# Minibinder design against an Auriculariales NAD-binding Rossmann fold oxidoreductase

Target sequence: MTAAPIRVGFLGLSATGGWAATALAPPLFDEPLASAYKLVAVSTSNTKSAAASAKAYGEKAGHVVKGYHDAADLANDPEVDLVAVCVKVHEHRAALLPALAKGKAVFSEWPLAKSLDEAKELTHLANEAGVRTMIGLQGWNSPVVQKVRGWIADGKIGRVLGVTWLGQKASRRLNLWGPTTSERAKYTLDPENGVTLVSIPVSHDLTAITRMLGPFNTVAAIVGKTWPTTQVLNAERKPTGESLAHVYPDHIGLTATFKHHPGAILSARWRSAPATGEKNKHRPALVAIIDGEEGVIRFELPANPYNVLQIVTPAKVYLNDEEVEFEPTTPSTNTATSWKSFAKGTDGDYPTWADAVILHEQVVAIEKSFNEGVRVSI

Starting binder: MSEEEIEEIKEELRKLLKKFGDLFDEEEEEEMKEDIENMNEDNADELVWLMYSLFQFLSQIFGDD

Predicted starting complex, target first:
């Protein structure tokens, strides 16, 4: 296809760094994606940062990049075809609505919205506008996830008998949802802001699990709180004297059944609560087993100080106890694959906002299960 | 990964740690600075993945701006 490149406006692409700057935007400047996409605009929170970003990215791109500080102004730019949004979850709706109103294609980071209702609203508006959507579920295109999905589909392990999935925060490096928190992180303590154990780190693993094994049929969950309260620290890392309750659980046990693997049960546990002991080198971040009648797949991610539960790769993968080698990757590898898939149009395999709604529905079902003490059909 | 690629990655990681460093205690922030500065051809692939994944998580929560 020799079509003109998709002209991208990024909302939340900063000259001072960030996820968009390190992994999402960089693949667009190199072949083959530089022929498929062209960065034409950036938007940030104020005029000064927008000017700085536009200058930095104009230099990287080798052409003028326009700077905005308002989502509506970015969306109104007739030279923008796609708006990519990389801001806080609870700001997604306000950032995305102008692009949808102008009929632009849209990318958003996961979670799509702070709630299922909001995600449905945004998705409905995108469908009414007839625009294409993509959601930042980078595990969807992970080489590990794709390979394992292929093995299961090809019958490499035969009938799936069961799945064990144990994810845990192996280190105290990030104190989110632990015994201390920062002033700026206080908003994560209100689950209505859409930043929870289940909505973010668990959901990335659910994306991997359901890509490999297909959709859940039923779920049942039990939860706990390792840290029922947290002490607020100021910018100097000193206690402010404020102590707040953790409303949302930091530990979840989940069982589930699969629509396409009758009799198989997922047995899963995730713990985001940090273990505060020094040197947590003994706690693997991920141990997972997919047990089949003809073989066994095992994933291992050893202890590391940086794990935050949402990592599908680079887990070590074993088929029948033999380690399977993968080409070296970076986080940009997954995002580049997503952009490449999106550029293929209807031939591409990438997660859409319809897929995001399904994942939000899973989050709601899991929450209903542990709040009401019931098994929930999906 | 080449020495030039590693140095570019170190610069990006320094920016990210400056942006998010207050979310860690001082000892942990200093350990992260050391990990970045000691990055080499033998450990870069794994360390980059781990640190970028941490900062992706933080950016999903706090945004890039």
């Amino acid at each position: 296809m020799t079509a003109a490149p998709i002209r991208v406006g990024f909302l939340g692409l900063s000259a001072t760094g960030g996820w968009a700057a390190t992994a999402l935007a960089p693949p667009l400047f190199d072949e083959p994606l530089a022929s498929a996409y062209k960065l034409v605009a950036v938007s940030t929170s104020n005029t000064k940062s927008a000017a700085a970003s536009a200058k930095a990215y104009g230099e990287k791109a080798g052409h003028v990049v326009k700077g905005y500080h308002d989502a509506a102004d970015l969306a109104n730019d007739p030279e923008v075809d796609l708006v990519a949004v990389c801001v806080k979850v609870h700001e997604h709706r306000a950032a995305l609505l102008p692009a949808l109103a102008k009929g632009k294609a849209v990318f958003s980071e996961w979670p799509l919205a702070k709630s299922l209702d909001e995600a449905k609203e945004l998705t409905h508006l995108a469908n009414e506008a007839g625009v294409r959507t993509m959601i930042g579920l980078q595990g969807w295109n992970s080489p590990v996830v794709q390979k394992v999905r292929g093995w299961i589909a090809d019958g490499k392990i035969g009938r799936v008998l069961g799945v064990t999935w144990l994810g845990q925060k192996a280190s105290r490096r990030l104190n989110l949802w632990g015994p201390t928190t920062s002033e700026r992180a206080k908003y994560t303590l209100d689950p209505e802001n859409g930043v929870t154990l289940v909505s973010i780190p668990v959901s990335h693993d659910l994306t991997a699990i359901t890509r490999m094994l297909g959709p859940f049929n039923t779920v049942a969950a039990i939860v706990g709180k390792t840290w029922p309260t947290t002490q607020v620290l100021n910018a100097e890392r000193k206690p402010t004297g404020e102590s707040l309750a953790h409303v949302y659980p930091d530990h979840i046990g989940l069982t589930a059944t699969f629509k396409h693997h009758p009799g198989a049960i997922l047995s899963a546990r995730w713990r985001s609560a940090p273990a505060t002991g020094e040197k947590n080198k003994h706690r693997p971040a991920l141990v997972a087993i997919i047990d089949g009648e003809e073989g066994v797949i095992r994933f291992e991610l050893p202890a590391n100080p940086y794990n935050v539960l949402q990592i599908v790769t680079p887990a070590k993968v074993y088929l029948n106890d033999e380690e399977v080698e993968f080409e070296p990757t970076t986080p940009s590898t997954n995002t580049a694959t997503s952009w490449k898939s999106f550029a293929k149009g209807t031939d591409g395999d990438y997660p859409t906002w319809a897929d995001a709604v399904i994942l939000h529905e899973q989050v709601v079902a899991i929450e209903k299960s542990f709040n009401e003490g019931v098994r929930v059909s999906i | 990964m080449s020495e030039e690629e590693i140095e570019e990655i170190k610069e990006e990681l320094r920016k990210l740690l400056k942006k998010f460093g207050d979310l860690f205690d001082e000892e942990e922030e200093e350990e992260m600075k050391e990990d970045i500065e000691n990055m080499n051809e033998d450990n870069a692939d794994e360390l980059v993945w781990l640190m970028y994944s941490l900062f992706q998580f933080l950016s999903q929560i706090f945004g890039d701006d």

All structures and binding effects described here are computed, not measured.

## 1. F24Y/E26R/E28R/E31M

The F24Y/E26R/E28R/E31M mutant is predicted to diminish binding sharply. It has no reliable modelled pose, so only the old contacts offer clues. In the starting binder, E26, E28 and E31 of helix 2 meet target R237, R172 and R173, and loop residue F24 lies against target R173 and L174. Replacing acids with arginines beside this positive patch plausibly causes repulsion.

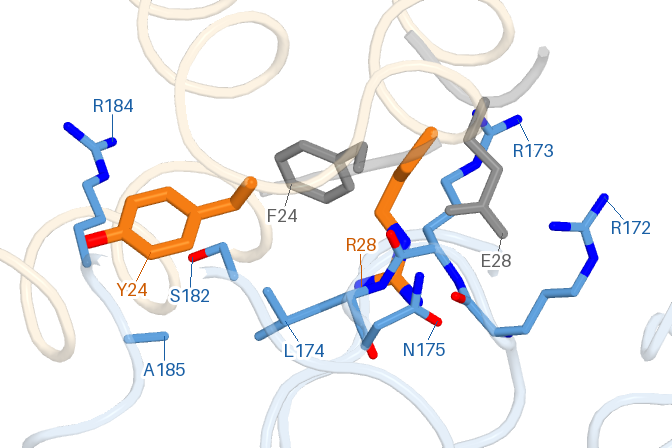
F24Y and E28R, overlaid on the earlier pose near target R172, R173 and L174, with old side chains gray, new ones orange and target residues blue. Dashes in these pictures mark polar contacts in a single prediction; the discussion ignores those that don't recur across predictions.

## 2. E31F/L58I/S59K/F62A

With E31F/L58I/S59K/F62A, predicted affinity is much lower, and no dependable pose emerges. The swaps remove the acid that pairs with target R173 and the helix 3 ring that rests on target R184, A185 and Y187. They also put a long, charged lysine where serine hydrogen-bonds to the target's W19 backbone. Any of these could contribute.

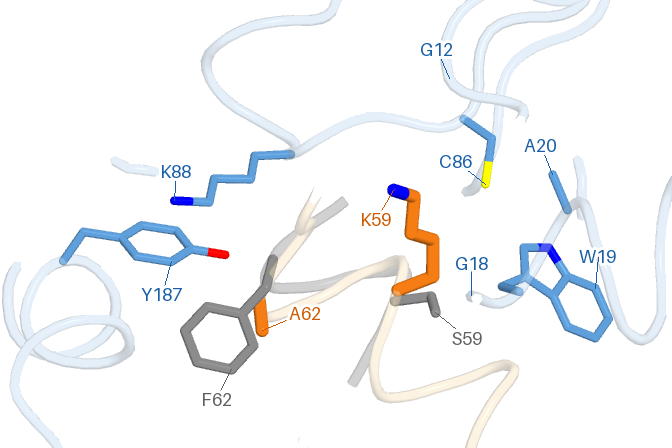
F62A and S59K, shown with target W19, C86, K88 and Y187.

## 3. L16K/S59L

L16K/S59L is predicted to be harmful. In helix 1, K16 covers target G18 and T22 as leucine did, but brings a charge. L59 still touches target W19, yet has no hydroxyl to bond with its backbone. Binder K19, Q56 and D64 also lose hydrogen bonds, so disturbance around target W19 may matter more than any single bond.

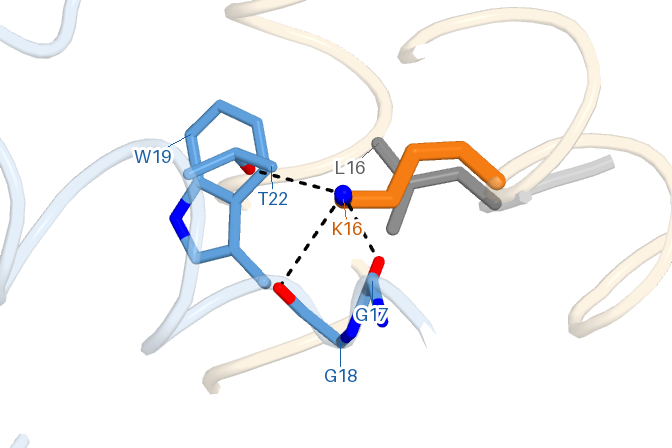
L16K beside target G17, G18, W19 and T22.

## 4. E12V/Y52F

Predicted affinity is essentially unchanged by E12V/Y52F, and the starting design remains the baseline. Valine takes over the glutamate's contact with target T22. In helix 3, F52 leaves T22 but stays against target P331, suggesting that the tyrosine hydroxyl is dispensable.

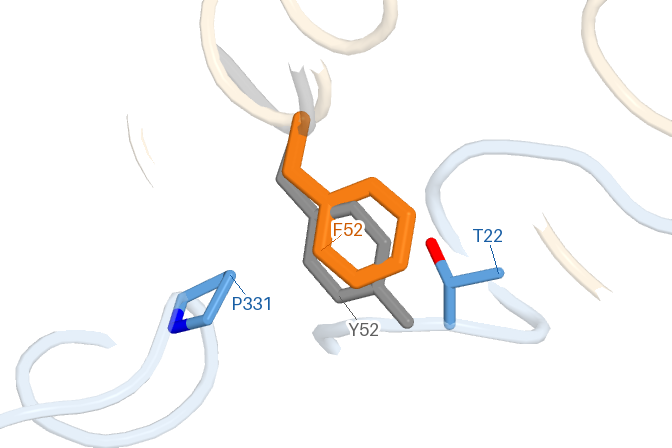
Y52F with target T22 and P331.

## 5. L23R/D64E

The modelled interface deteriorates with L23R/D64E. At the end of helix 1, R23 gains a backbone hydrogen bond to target N175 but places a positive charge beside target R184, a likely cost. In the binder's tail, E64 keeps the aspartate's bonds to the target backbone at W19 and A20 while reaching G12 and C86.

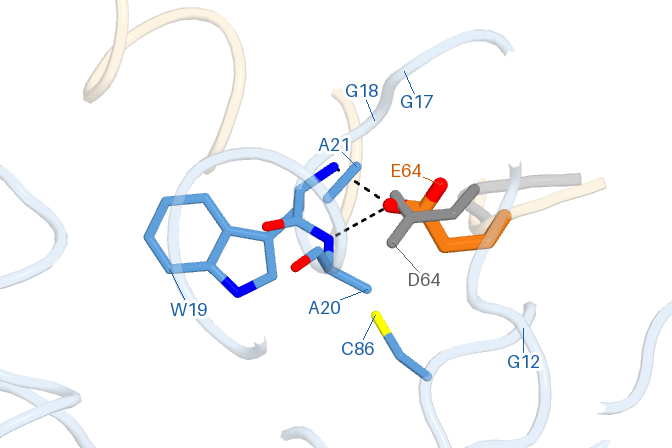
D64E among target G12, G18, W19, A20 and C86.

## 6. E27R/S59H

E27R/S59H is predicted to be harmless but brings no gain, and the baseline stays. Neither residue at binder position 27 makes lasting contact with the target. H59 gives up the serine's hydrogen bond and lies against target W19 and C86, so that bond appears not to be essential.

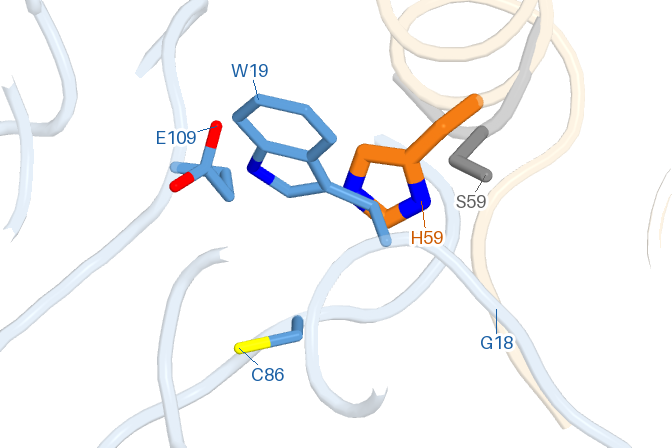
S59H next to target W19, C86 and E109.

## 7. K19F/F57L

K19F/F57L leaves predicted binding about level and is not adopted. F19 trades the lysine's hydrogen bond to target G17 for packing against G17 and G18. Binder F57 occupies a hydrophobic pocket formed by target L174, L176, W177, I200, P201 and V308, of which the smaller leucine contacts only I200. New contacts from binder L50 and S53 to target V308 may compensate.

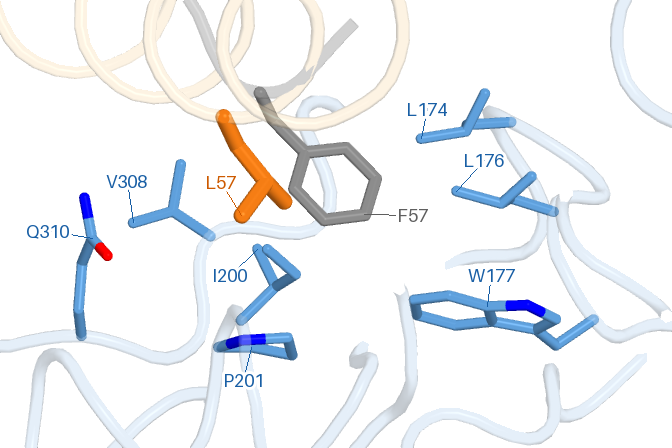
F57L with target L174, L176, W177, I200, P201 and V308.

## 8. D45Y/Q56H

D45Y/Q56H is predicted to boost binding greatly, and this mutant becomes the baseline. Both swaps are in helix 3. Whereas D45 only grazes target P328, the broad tyrosine ring lies along P328, T329 and T330. H56 retains the glutamine's packing on target W19 and hydrogen bond to Q138, and adds bonds to W19 and E109, a good use of a ring that can both donate and accept. Either swap, or both, could account for the gain.

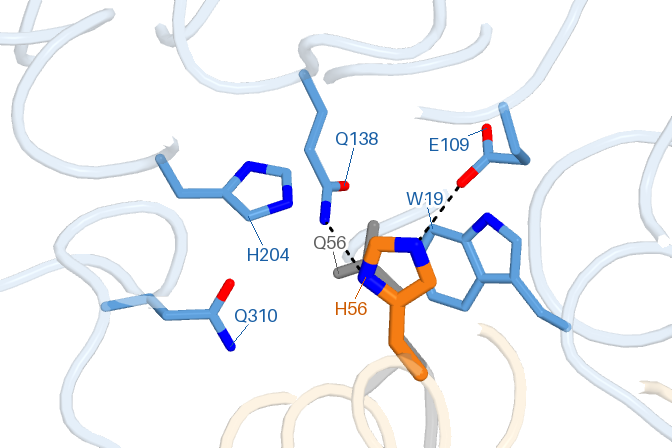
Q56H with target W19, E109 and Q138.

## 9. F24S/D35E/L47E/F57M

For F24S/D35E/L47E/F57M, predicted affinity is lower than the baseline's. S24 loses the ring's contact with target L174, and E47 largely gives up the leucine's contact with target Y306. M57 touches target K169 and P201 but no longer L176, W177 or I200. The lost hydrophobic packing seems to outweigh new salt bridges, including one from E35 to target R173.

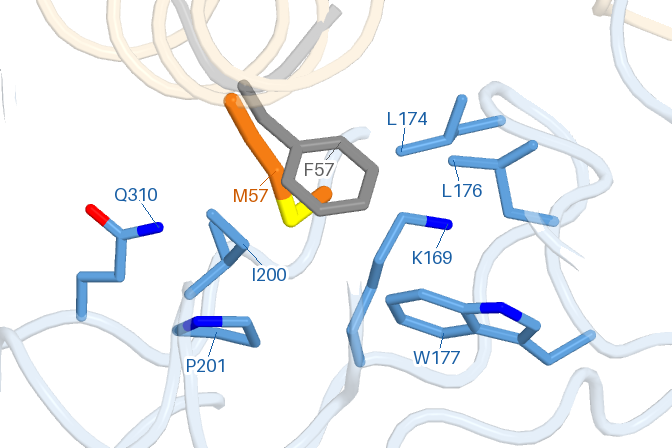
F57M with target K169, L176, W177, I200 and P201.

## 10. G21Y/D22W/E28L/I61L

The modelled interface improves with G21Y/D22W/E28L/I61L, which joins D45Y/Q56H in the new baseline. W22 replaces a salt bridge to target R184 with packing on S182 and R184. L28 lies against target R173 and Y306, and L61 reaches target L176 and T188 while keeping V195. Y21 only brushes target R237 and loses the glycine's backbone bond to it.

Added nonpolar contact is the likely benefit, though no swap is isolated. Evidently the target's arginines offer packing surface as well as charge.

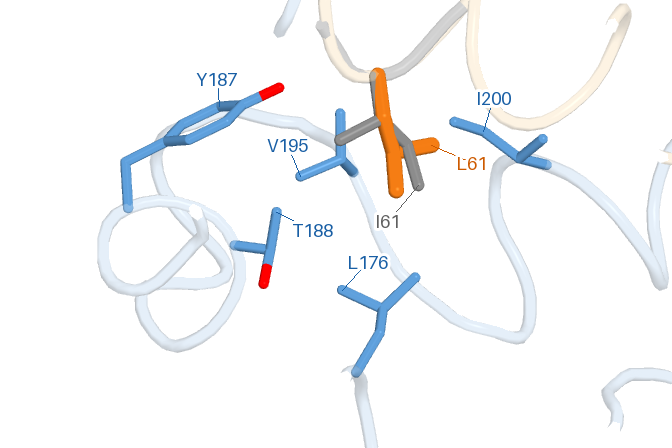
I61L among target L176, Y187, T188 and V195.

## 11. L23Y/L28P/E31T/L54M

L23Y/L28P/E31T/L54M is predicted to diminish binding. P28 and T31 make no sustained target contact, forfeiting packing on R173, P305 and Y306 and a salt bridge to R173. Proline may also distort helix 2. Y23 exchanges a backbone bond to target N175 for one to S182, while M54 keeps the leucine's partners, so helix 2 is the likelier source of the loss.

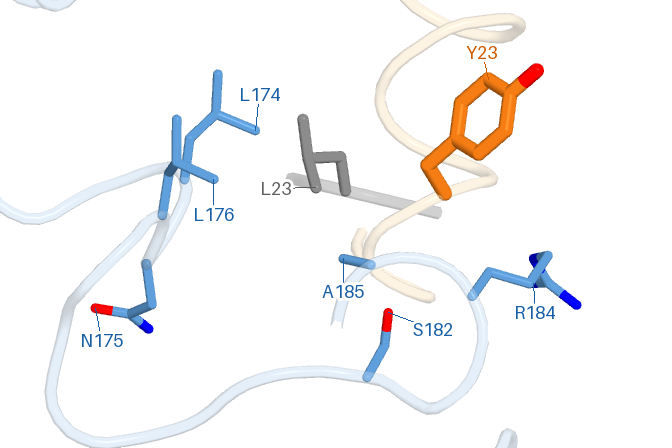
L23Y near target N175, S182 and R184.

## 12. F24V/E27L/Y52H/L54M

Predicted affinity is far lower for F24V/E27L/Y52H/L54M, and the pose is too uncertain to read. In this baseline, E27 forms a salt bridge with target R173, which leucine cannot do. Binder F24 and L54 both touch target L174, and Y52 rests on target T22 and P331. Altering these supports together may be too much, but the contacts identify no single cause.

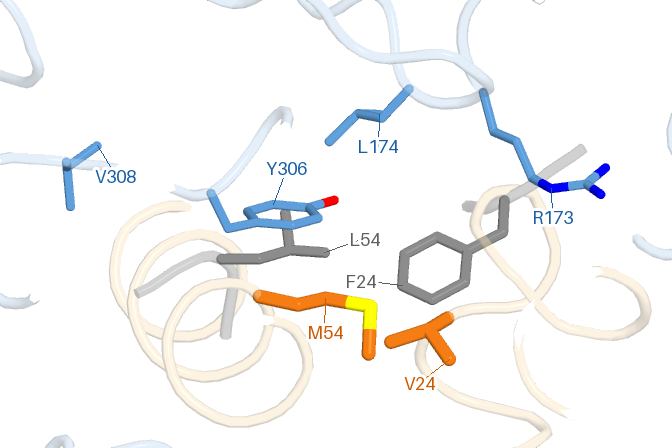
L54M and F24V with target R173, L174, Y306 and V308.

## 13. W22D/L50G

W22D/L50G is predicted to be harmful. Restoring aspartate recovers the salt bridge to target R184 but sacrifices the tryptophan's packing. G50 has no side chain to cover target N304 and Y306 as leucine did, and may loosen helix 3. Consistent with that, binder Y45 and V48 lose contact with target T330.

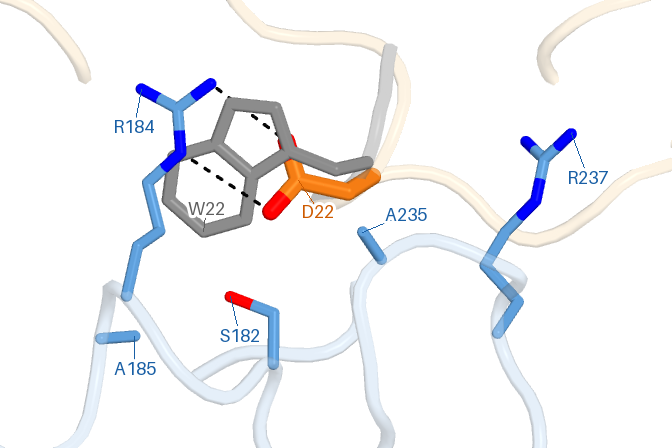
W22D with target S182, R184 and R237.

## 14. E12D/F57E

The modelled interface deteriorates with E12D/F57E. D12 makes a modest contact with target T22, from a position that tolerated valine. E57 forms a salt bridge with target K169 but abandons the hydrophobic pocket. Since leucine was tolerated at 57, the likelier problem is putting a charge in nonpolar surroundings, rather than losing the ring itself.

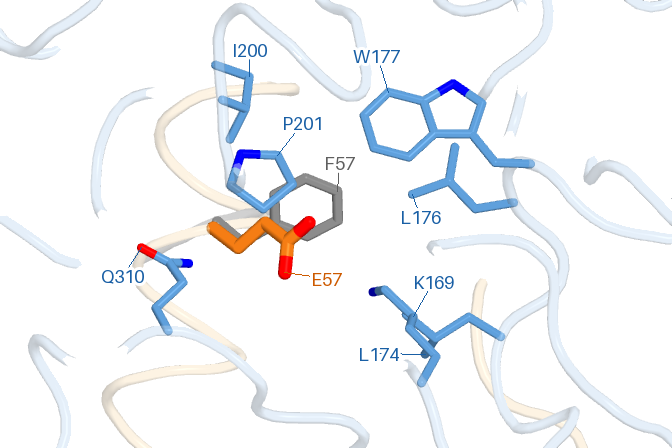
F57E with target K169, L176, W177, I200 and P201.

## 15. Y21Q/F62Y/D64Y/D65T

With Y21Q/F62Y/D64Y/D65T, predicted affinity is lower. Q21 gains a backbone bond to target R237, and Y62 keeps the phenylalanine's partners. However, Y64 merely packs against target W19, losing the aspartate's bonds to the W19 and A20 backbone. T65 touches target G12 and no longer bonds to S45. Loss of these polar anchors in the tail probably explains the decline.

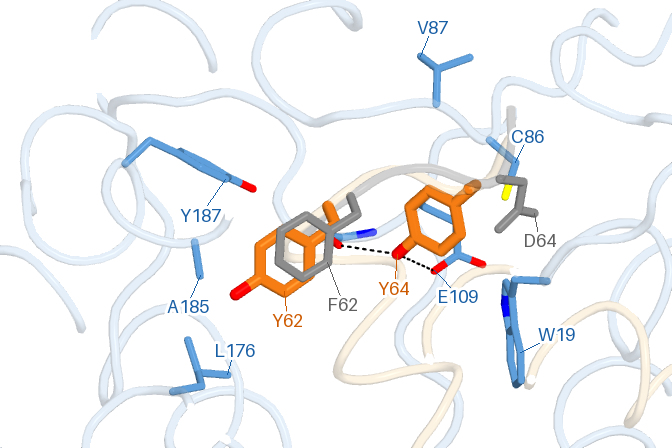
D64Y and F62Y with target W19, C86, A185 and Y187.

## Final design

The best design is mutant 10, which carries G21Y/D22W/E28L/D45Y/Q56H/I61L. Its modelled interface is confident, and its predicted binding is far better than that of the starting binder.

Final sequence: MSEEEIEEIKEELRKLLKKFYWLFDEELEEEMKEDIENMNEDNAYELVWLMYSLFHFLSQLFGDD

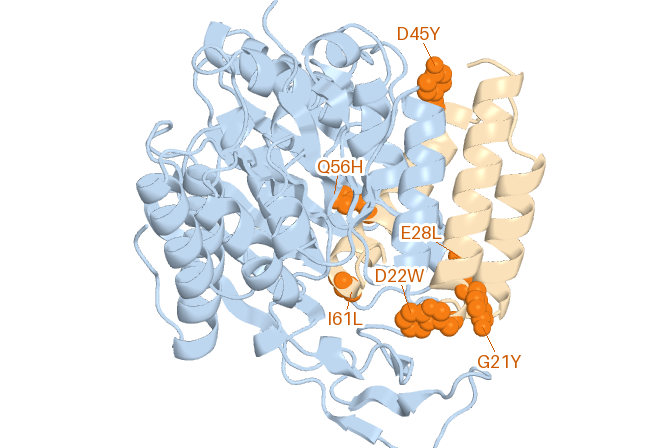
The final complex, with the target pale blue, the binder pale orange and side chains that differ from the start as orange spheres.

## What this target wants

Along binder helix 3, the predictions favor broad packing, with aromatic Y45 and W49 on target P328 to P331, and L50 and L54 against target Y306. They favor hydrophobic residues at 57, 61 and 62, facing the target surface around L176, Y187 and I200. Position 56 suits a hydrogen-bonding side chain such as histidine near target W19 and E109.

Around target R173, R184 and R237, the preferred binder combines packing from W22, F24 and L28 with acids at 27, 29 and 31. Aspartates at 64 and 65 anchor its tail to the target's W19/A20 backbone and S45.

The predictions argue against positive charges facing those arginines, a charge at 57, a smaller residue at 24, proline or glycine at helical contact positions, and removing the tail's acids. Because every mutant combines swaps, these position-by-position preferences remain inferences.